# Side-chain replacements at the interface of an antibody Fv with an HMA domain

The surface covered by this antibody Fv consists of two helices and the adjoining loops of an HMA domain-containing protein from Lapidilactobacillus. One helix presents mostly polar and acidic side chains, while the other offers a nonpolar patch of valine and methionine.

Target sequence: MEQLTITLEPLACQSCFEQIQDALEQQPGVGEVAAYFKTNKLVIQFNLKSTSDAELEKVVTSMGYNVAKTSVAR

Starting design: VH: QITLKESGPTLVKPTQTLTLTCTVSGFSLTSAFVHWIRQPPGKALEWLGVIFILGVTRYNAAFMSRLTITKDNSKNQVVLTMNNMDPVDTATYYCARDLGGRPAFDYWGQGTLVTVSS VL: DIQMTQSPSSLSASVGDRVTITCKASQDVNIVVAWYQQKPGKAPKLLIYDASTRHTGVPDRFSGSGYGTDFTFTISSLQPEDIATYFCQQGFSFPFTFGQGTKLEIK

The predicted pose of the binder on its target:
């Protein structure tokens, strides 16, 4: 599995991170999603055969959240 | 113009299942979250749950065992189903849109009073 | 669950008065508090979100402030059309919870 880190524009709401985490965990090819409220980060384990970093970023932006940056690690 | 409207039965007997439909206009269910919130007579509002853009749901744990929220994006409808109704569930039921994925509600339906009695 | 405790429960004031309503959260909710106006038989109307941001179309006389657990809602100069019940709401964490309301009447 690959690892995507999404850094969001700062959010004040813990519930917003829970909403995004739930949405990402429902996507095909996504494993564990960790939400780091204090640093505005989501760390996503995913399978390139089933999805992509671009598709997962679109889930977040389609929910109305602004992504500041992303990085992918192998 | 953004509108939401609740429809369904106004009288339900104890143990029966309540089904309410929220019909939305002026925005797409593919771009906004819809919540269900109720207000017992003379009491505070109670948040019941939300359905997200991609169809994932989140429920208030107090109601989770008997609550289901679904939607049909093409029909602009969000449906609340609540099993095993009790007289304490008598309330005005609202559907509401959140403020661009933020935890505040900018548009509400007019509400529908559901009375649960024998 | 985070409890939102509102005070006072009711309030009577004259046109032109400054009105202040407070809301206390049982836990830290950062700035994630909204304020609503509800008139009898109507749905709530959003006035303030994120503690201090006025929603579009809301008159300047309505304002909010606060952080953490203590929040204040103010009407700077009460108007006759402001007769309503006012609620705070936290959205910091699920489930979202509401204050029990402050009924505002005009003398």
């Amino acid at each position: 599995m690959e690892q995507l880190t999404i850094t969001l524009e700062p959010l004040a709401c813990q519930s917003c991170f829970e909403q995004i985490q739930d949405a990402l965990e429902q996507q095909p090819g996504v494993g564990e999603v960790a939400a780091y409220f204090k640093t505005n980060k989501l760390v996503i384990q995913f399978n390139l055969k089933s999805t992509s970093d671009a598709e997962l970023e679109k889930v977040v932006t389609s929910m109305g959240y602004n992504v500041a940056k992303t990085s992918v690690a192998r | 113009q953004i509108t939401l409207k609740e429809s369904g039965p106004t009288l339900v007997k104890p143990t029966q299942t309540l089904t309410l439909t929220c019909t939305v206009s002026g925005f797409s269910l593919t771009s906004a979250f819809v919540h269900w919130i109720r207000q017992p007579p003379g009491k505070a509002l109670e948040w019941l749950g939300v359905i997200f853009i991609l169809g994932v749901t989140r429920y208030n744990a107090a109601f989770m065992s008997r609550l289901t929220i679904t939607k049909d994006n093409s029909k602009n409808q969000v449906v609340l189903t609540m099993n095993n109704m009790d007289p304490v569930d008598t309330a005005t039921y609202y559907c509401a849109r959140d403020l661009g994925g933020r935890p505040a509600f900018d548009y509400w339906g007019q509400g529908t009073l559901v009375t649960v009695s024998s | 669950d985070i409890q939102m405790t509102q005070s006072p429960s009711s309030l009577s004031a004259s046109v032109g008065d400054r009105v202040t309503i407070t809301c206390k959260a049982s836990q830290d909710v950062n700035i994630v508090v909204a304020w609503y106006q509800q008139k009898p038989g109507k749905a709530p109307k959003l006035l303030i979100y994120d503690a201090s941001t006025r929603h579009t179309g809301v008159p300047d006389r309505f304002s909010g402030s606060g952080y953490g657990t203590d929040f204040t809602f103010t009407i700077s100069s009460l108007q006759p059309e402001d007769i309503a019940t006012y609620f705070c709401q936290q959205g910091f964490s699920f489930p979202f919870t509401f204050g029990q309301g402050t009924k505002l009447e005009i003398k």

All structures and effects described here come from computation rather than experiment. Binder residues are labelled heavy or light and are numbered sequentially along each chain. Each mutant is made from, and compared with, the best design so far.

## CDR-L3, CDR-L1 and the tip of CDR-H2

For predicted binding to the target, light F92->R is very harmful. In CDR-L3, the phenylalanine rests against target A12, Q14 and F37, and its backbone hydrogen-bonds to the backbone of target Q14 and S15. The arginine mutant cannot be placed reliably on the target. A flexible, charged side chain is probably a poor substitute for a ring that supports this backbone pairing.

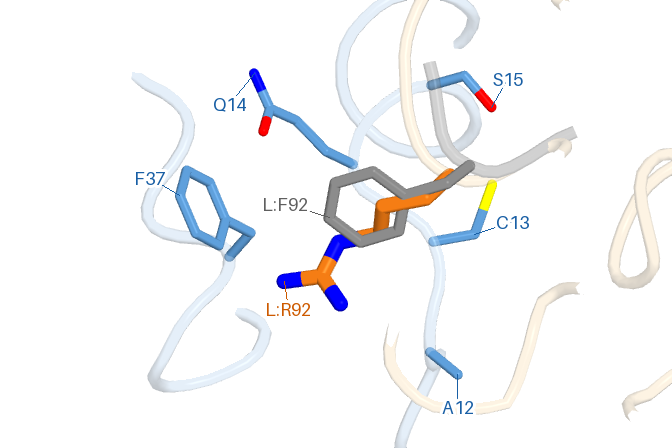
Light F92->R near target A12, C13, Q14, S15 and F37, with the old side chain in gray, the new one in orange and target residues in blue. Here and below, any dashes link polar atoms that lie close in one sampled model; the text counts only contacts that most of the models share.

With heavy L54->W, predicted binding is essentially unchanged. The CDR-H2 leucine touches target V59, and tryptophan extends this contact to A23 and Q27. Heavy F52 also reaches target D22, and heavy P103 reaches target C16. The added contacts bring no clear benefit, so leucine stays.

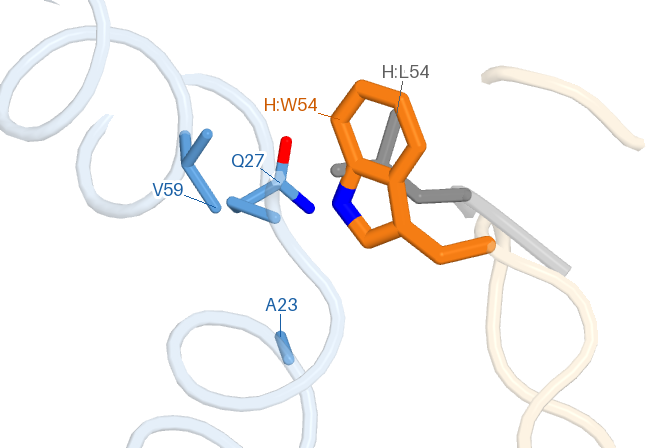
Heavy L54->W with target A23, Q27 and V59.

Light F94->L is predicted to be far worse than the best design so far. This CDR-L3 ring lies across target S15, E18 and Q19 on the polar helix, and with leucine no dependable arrangement of the complex emerges. Hydrophobic character alone appears insufficient here, perhaps because leucine lacks the broad, flat face of the ring.

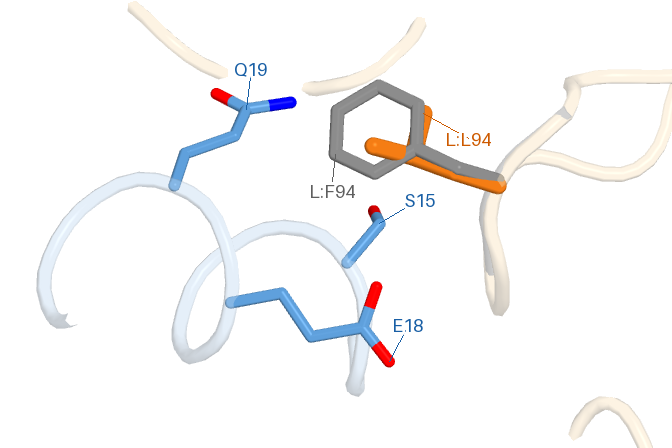
Light F94->L with target S15, E18 and Q19.

Following light I31->L, the modelled complex is about equally stable. Both isomers contact target A12 from CDR-L1, as suits their similar size and chemistry. Neighbouring light N30 gains a hydrogen bond to the backbone of target A12 without evident advantage, and the replacement is not kept.

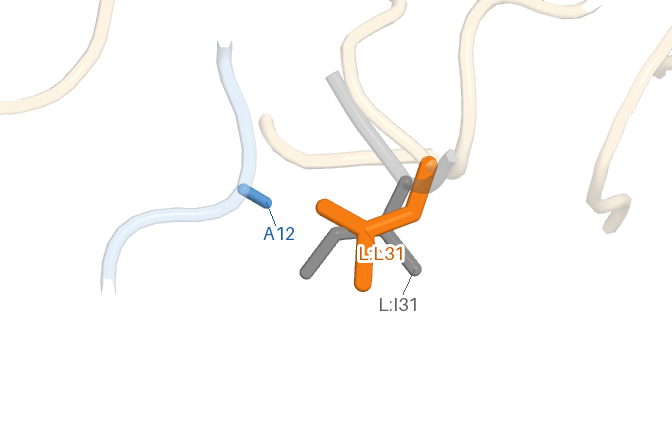
Light I31->L beside target A12.

Heavy L54->M has little consequence for predicted binding. Methionine lies against target Q26, whereas leucine meets V59. Heavy F52 gains a contact with target D22, while heavy R58 loses its salt bridge to the same residue. These shifts may offset one another, and the starting design remains the best design so far.

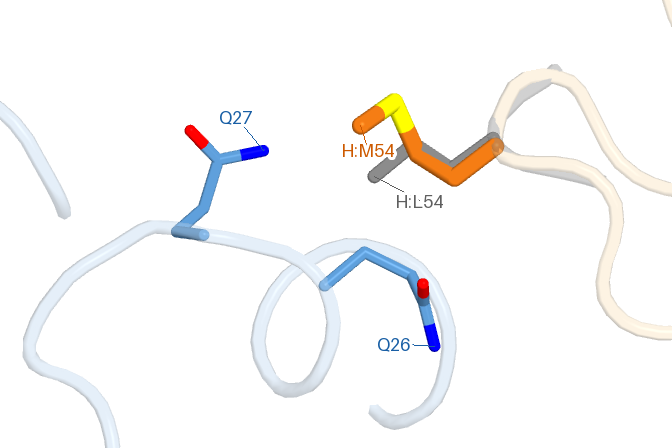
Heavy L54->M with target Q26 and Q27, the old binder superimposed on the new pose.

## CDR-H1 and CDR-H2 along the polar helix

With heavy F33->N, predicted binding improves relative to the best design so far. The CDR-H1 phenylalanine contacts target M63, whereas asparagine hydrogen-bonds to target Q19, which in turn loses its contact with light F94. A small amide may suit the surroundings of this glutamine better than a bulky ring does. The replacement is carried forward.

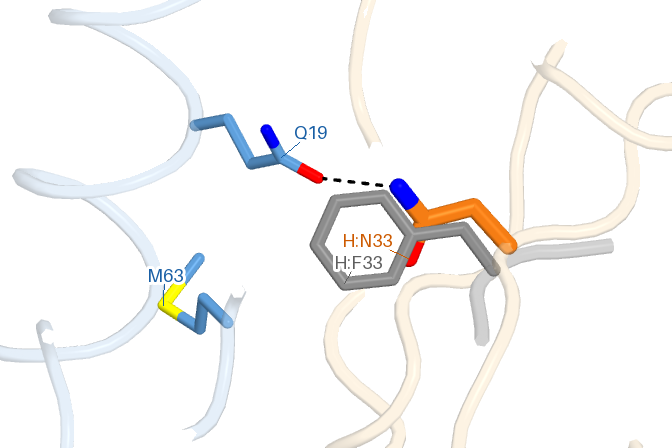
Heavy F33->N with target Q19 and M63.

Heavy V56->H is computed to be roughly equivalent to the best design so far. Valine and histidine both sit against target D22 and Q26. The imidazole adds no hydrogen bond despite these polar neighbours, and valine is retained.

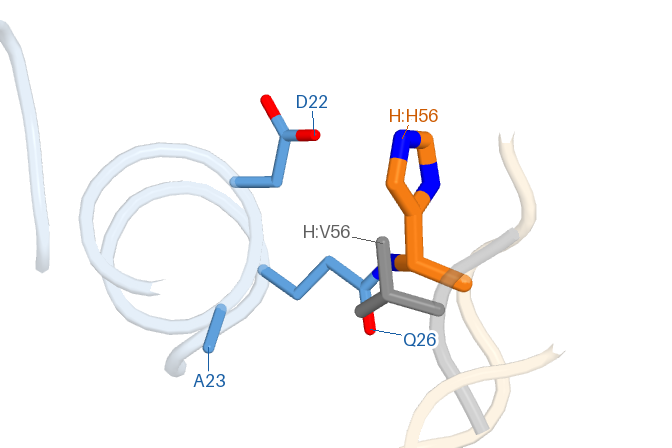
Heavy V56->H with target D22, A23 and Q26.

Following heavy F52->S, the complex is predicted to be much more stable. The phenylalanine leans on target Q19, while serine has no persistent contact with the target. Light F94 regains its packing against target Q19, and heavy N33 loses its hydrogen bond there. Removing the ring may relieve crowding around the glutamine, although the contacts alone do not explain so large a gain. Heavy S52 is carried forward with heavy N33.

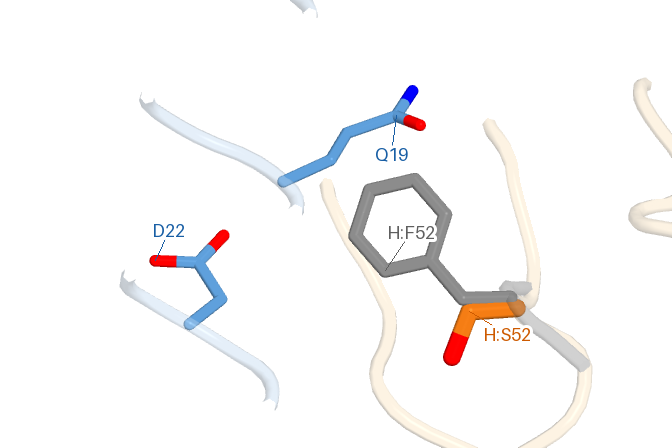
Heavy F52->S with target Q19 and D22.

## The CDR3 loops and the acidic side of the helix

For predicted binding, light F96->P is strongly detrimental. The phenylalanine contacts target S15, but proline makes no lasting contact. Heavy P103 shifts from target C13 to S15, and light F92 picks up target C13. This rearrangement apparently fails to make up for the missing ring, and proline may also distort CDR-L3.

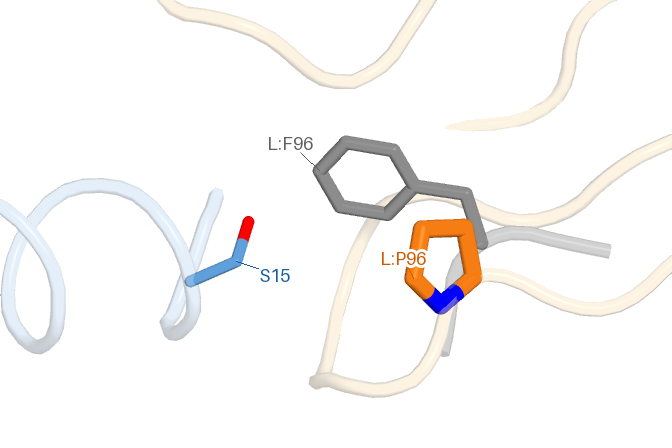
Light F96->P beside target S15.

With heavy R102->Y, computed binding stays about level with the best design so far. Neither side chain engages the target steadily from this CDR-H3 position, which probably explains why the charge can be removed. Light I31 loses its contact with target A12 at little apparent cost, and the mutant is set aside.

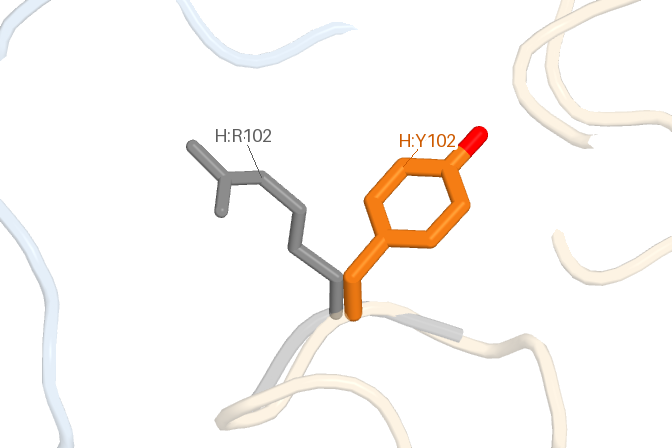
Heavy R102->Y, with no target residue close enough to be drawn.

Heavy R58->H is predicted to be worse than the best design so far. The CDR-H2 arginine forms salt bridges with target E18 and D22, one helical turn apart. Histidine makes only a hydrogen bond to D22. Being shorter and mostly uncharged, it is presumably a poorer partner for this acidic pair.

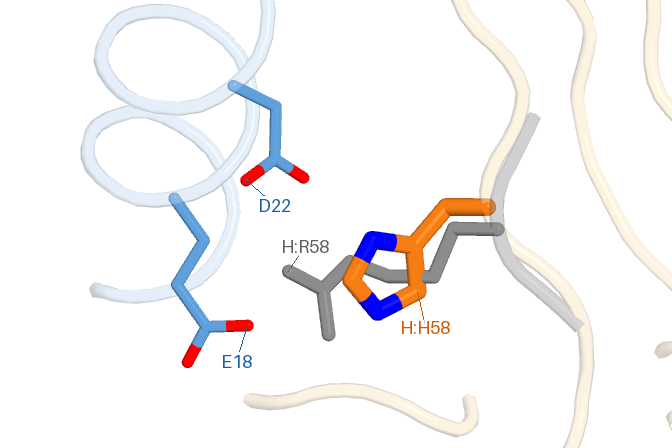
Heavy R58->H with target E18 and D22.

Following light F94->L, now in the presence of heavy N33 and S52, the modelled complex is far less stable. Phenylalanine covers target S15, E18 and Q19 in this background too, and the leucine mutant again has no trustworthy placement. The heavy-chain replacements do not appear to have eased the dependence on this ring.

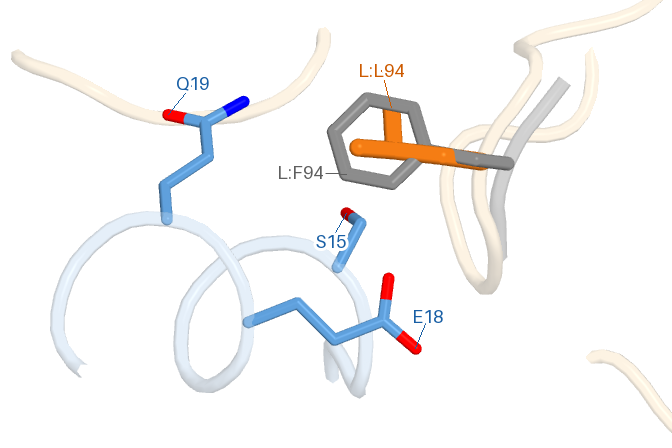
Light F94->L shown with target S15, E18 and Q19.

Light F94->S is very damaging to predicted binding. Serine trades the ring's packing on target S15, E18 and Q19 for a hydrogen bond to E18. Light F92 gains contact with target C13 and a backbone hydrogen bond to target S15, while heavy P103 loses target C13. Together with the leucine mutants, this suggests that the polar helix needs broad coverage here, for which the new hydrogen bonds are no substitute.

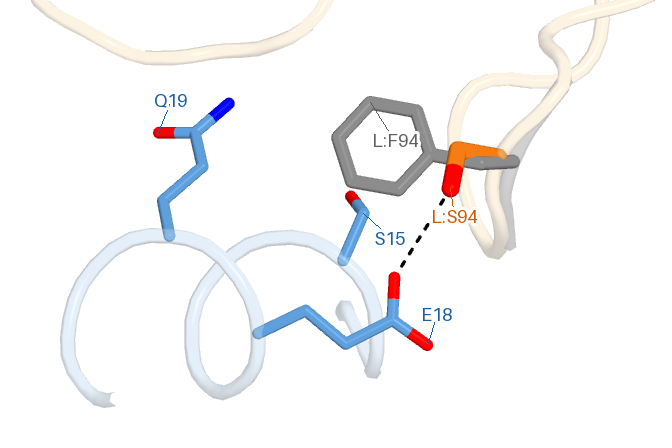
Light F94->S with target S15, E18 and Q19.

## CDR-L1 against the loop before the polar helix

With light V32->L, predicted binding deteriorates sharply. Leucine touches target A12 and C13 just as valine does, but light I31 loses target A12 and heavy I53 loses target M63. The longer side chain may push the target slightly out of position, with effects that reach the heavy chain.

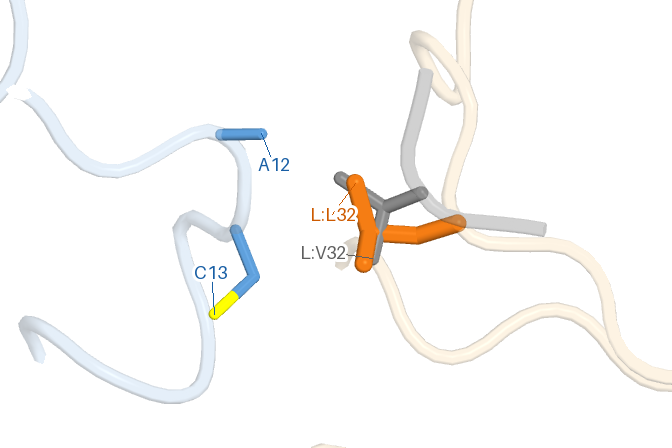
Light V32->L with target A12 and C13.

Against the best design so far, light V32->K is computed to be far worse. Valine fits against target A12 and C13, whereas the lysine mutant yields no credible bound structure. Lysine would bring both length and charge to a small nonpolar contact. Both replacements at this position are consistent with a site that has room only for a compact side chain.

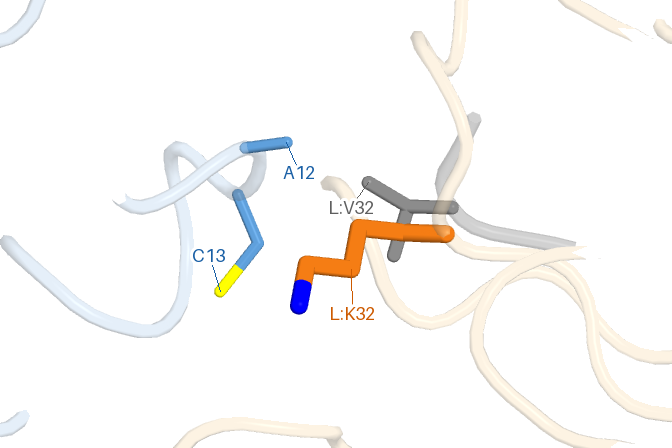
Light V32->K with target A12 and C13.

## CDR-H2 and CDR-H3 across the two helices

Following heavy L54->G, the complex is expected to be much less stable. In the best design so far, leucine only grazes target A23, Q27 and V59. Glycine makes a backbone hydrogen bond to target Q26, and packing is gained between heavy R58 and target E18 and between light F92 and target C13. Heavy I53, however, comes away from target M63. Since tryptophan and methionine are tolerated in the starting design, a substantial side chain may help to seat CDR-H2, or glycine may leave the loop too flexible.

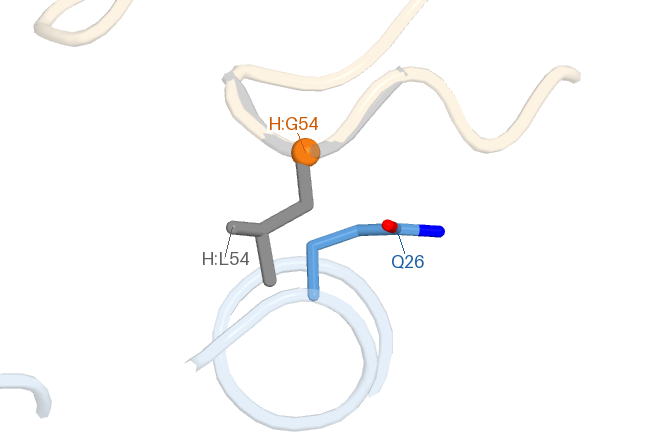
Heavy L54->G beside target Q26, the old binder superimposed on the new pose.

For predicted binding to the target, heavy G100->P is beneficial. The CDR-H3 glycine scarcely reaches target M63 and G64, whereas proline sits against both and against Y65. Its ring probably fills space where the second helix runs into a loop. It may also steady the adjacent heavy G101, whose backbone hydrogen-bonds to target Y65. The replacement is carried forward.

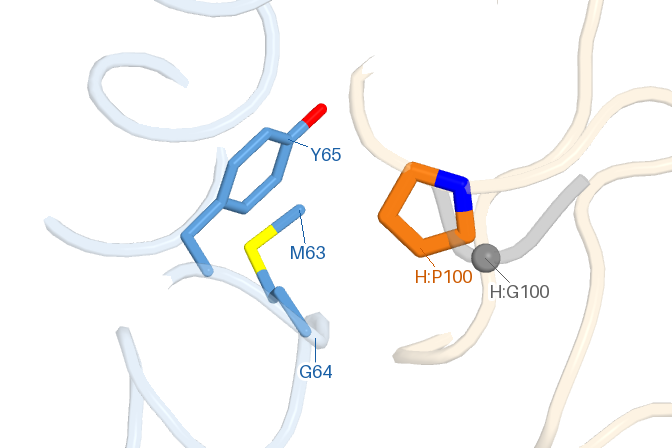
Heavy G100->P with target M63, G64 and Y65.

With heavy V56->N, predicted binding remains much the same. Valine contacts target D22, A23 and Q26, and asparagine keeps the first two contacts while hydrogen-bonding to Q26. The new bond may only repay the cost of removing water from the two amides. Valine is kept.

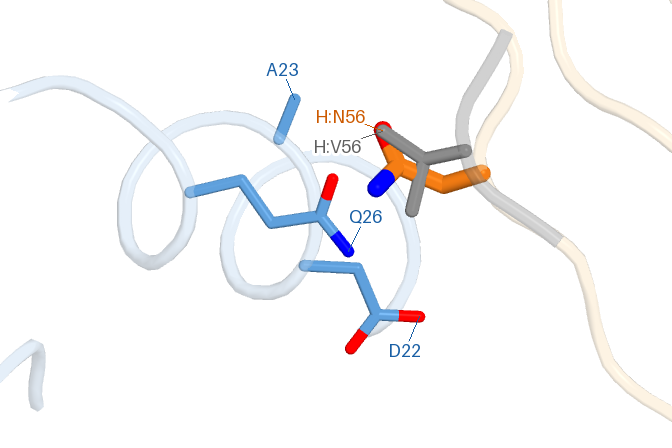
Heavy V56->N with target D22, A23 and Q26.

## The interface as a whole

The best design overall combines heavy F33->N, F52->S and G100->P with an unchanged light chain. It is predicted to bind far better than the starting design, and its interface is modelled with confidence.

Final design: VH: QITLKESGPTLVKPTQTLTLTCTVSGFSLTSANVHWIRQPPGKALEWLGVISILGVTRYNAAFMSRLTITKDNSKNQVVLTMNNMDPVDTATYYCARDLPGRPAFDYWGQGTLVTVSS VL: DIQMTQSPSSLSASVGDRVTITCKASQDVNIVVAWYQQKPGKAPKLLIYDASTRHTGVPDRFSGSGYGTDFTFTISSLQPEDIATYFCQQGFSFPFTFGQGTKLEIK

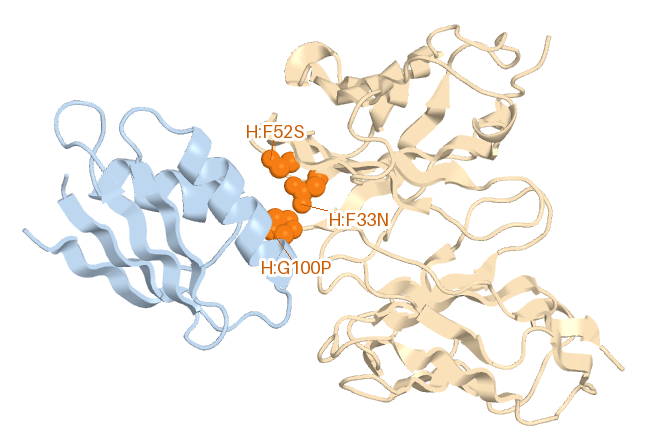
The whole final complex, with the target in pale blue, the binder in pale orange and the side chains that differ from the start as orange spheres.

On the light chain, the predictions favor an aromatic CDR-L3 over the start of the polar helix. Light F92 lies against target Q14 and F37, light F94 spans target S15, E18 and Q19, and light F96 meets target S15. Backbone hydrogen bonds from light G91 and F92 accompany this packing. Beside them, target A12 and C13 are best served by a compact nonpolar residue, light V32.

On the heavy chain, the predictions favor a long, positively charged side chain at position 58 near target E18 and D22, and proline at position 100 against target M63, G64 and Y65. Nonpolar heavy I53 and L54 help to cover target M63 in the final design. At heavy positions 33 and 52, small polar residues are preferred to phenylalanine, even though neither ends with a steady target contact. Heavy positions 56 and 102 and light position 31 accept the replacements tried with little predicted effect.

The predictions argue against removing the CDR-L3 rings, lengthening light V32, giving up the charge of heavy R58, placing glycine at heavy position 54, or retaining the heavy-chain phenylalanines near target Q19. An added hydrogen bond or contact is not in itself a sign of better predicted binding to this surface.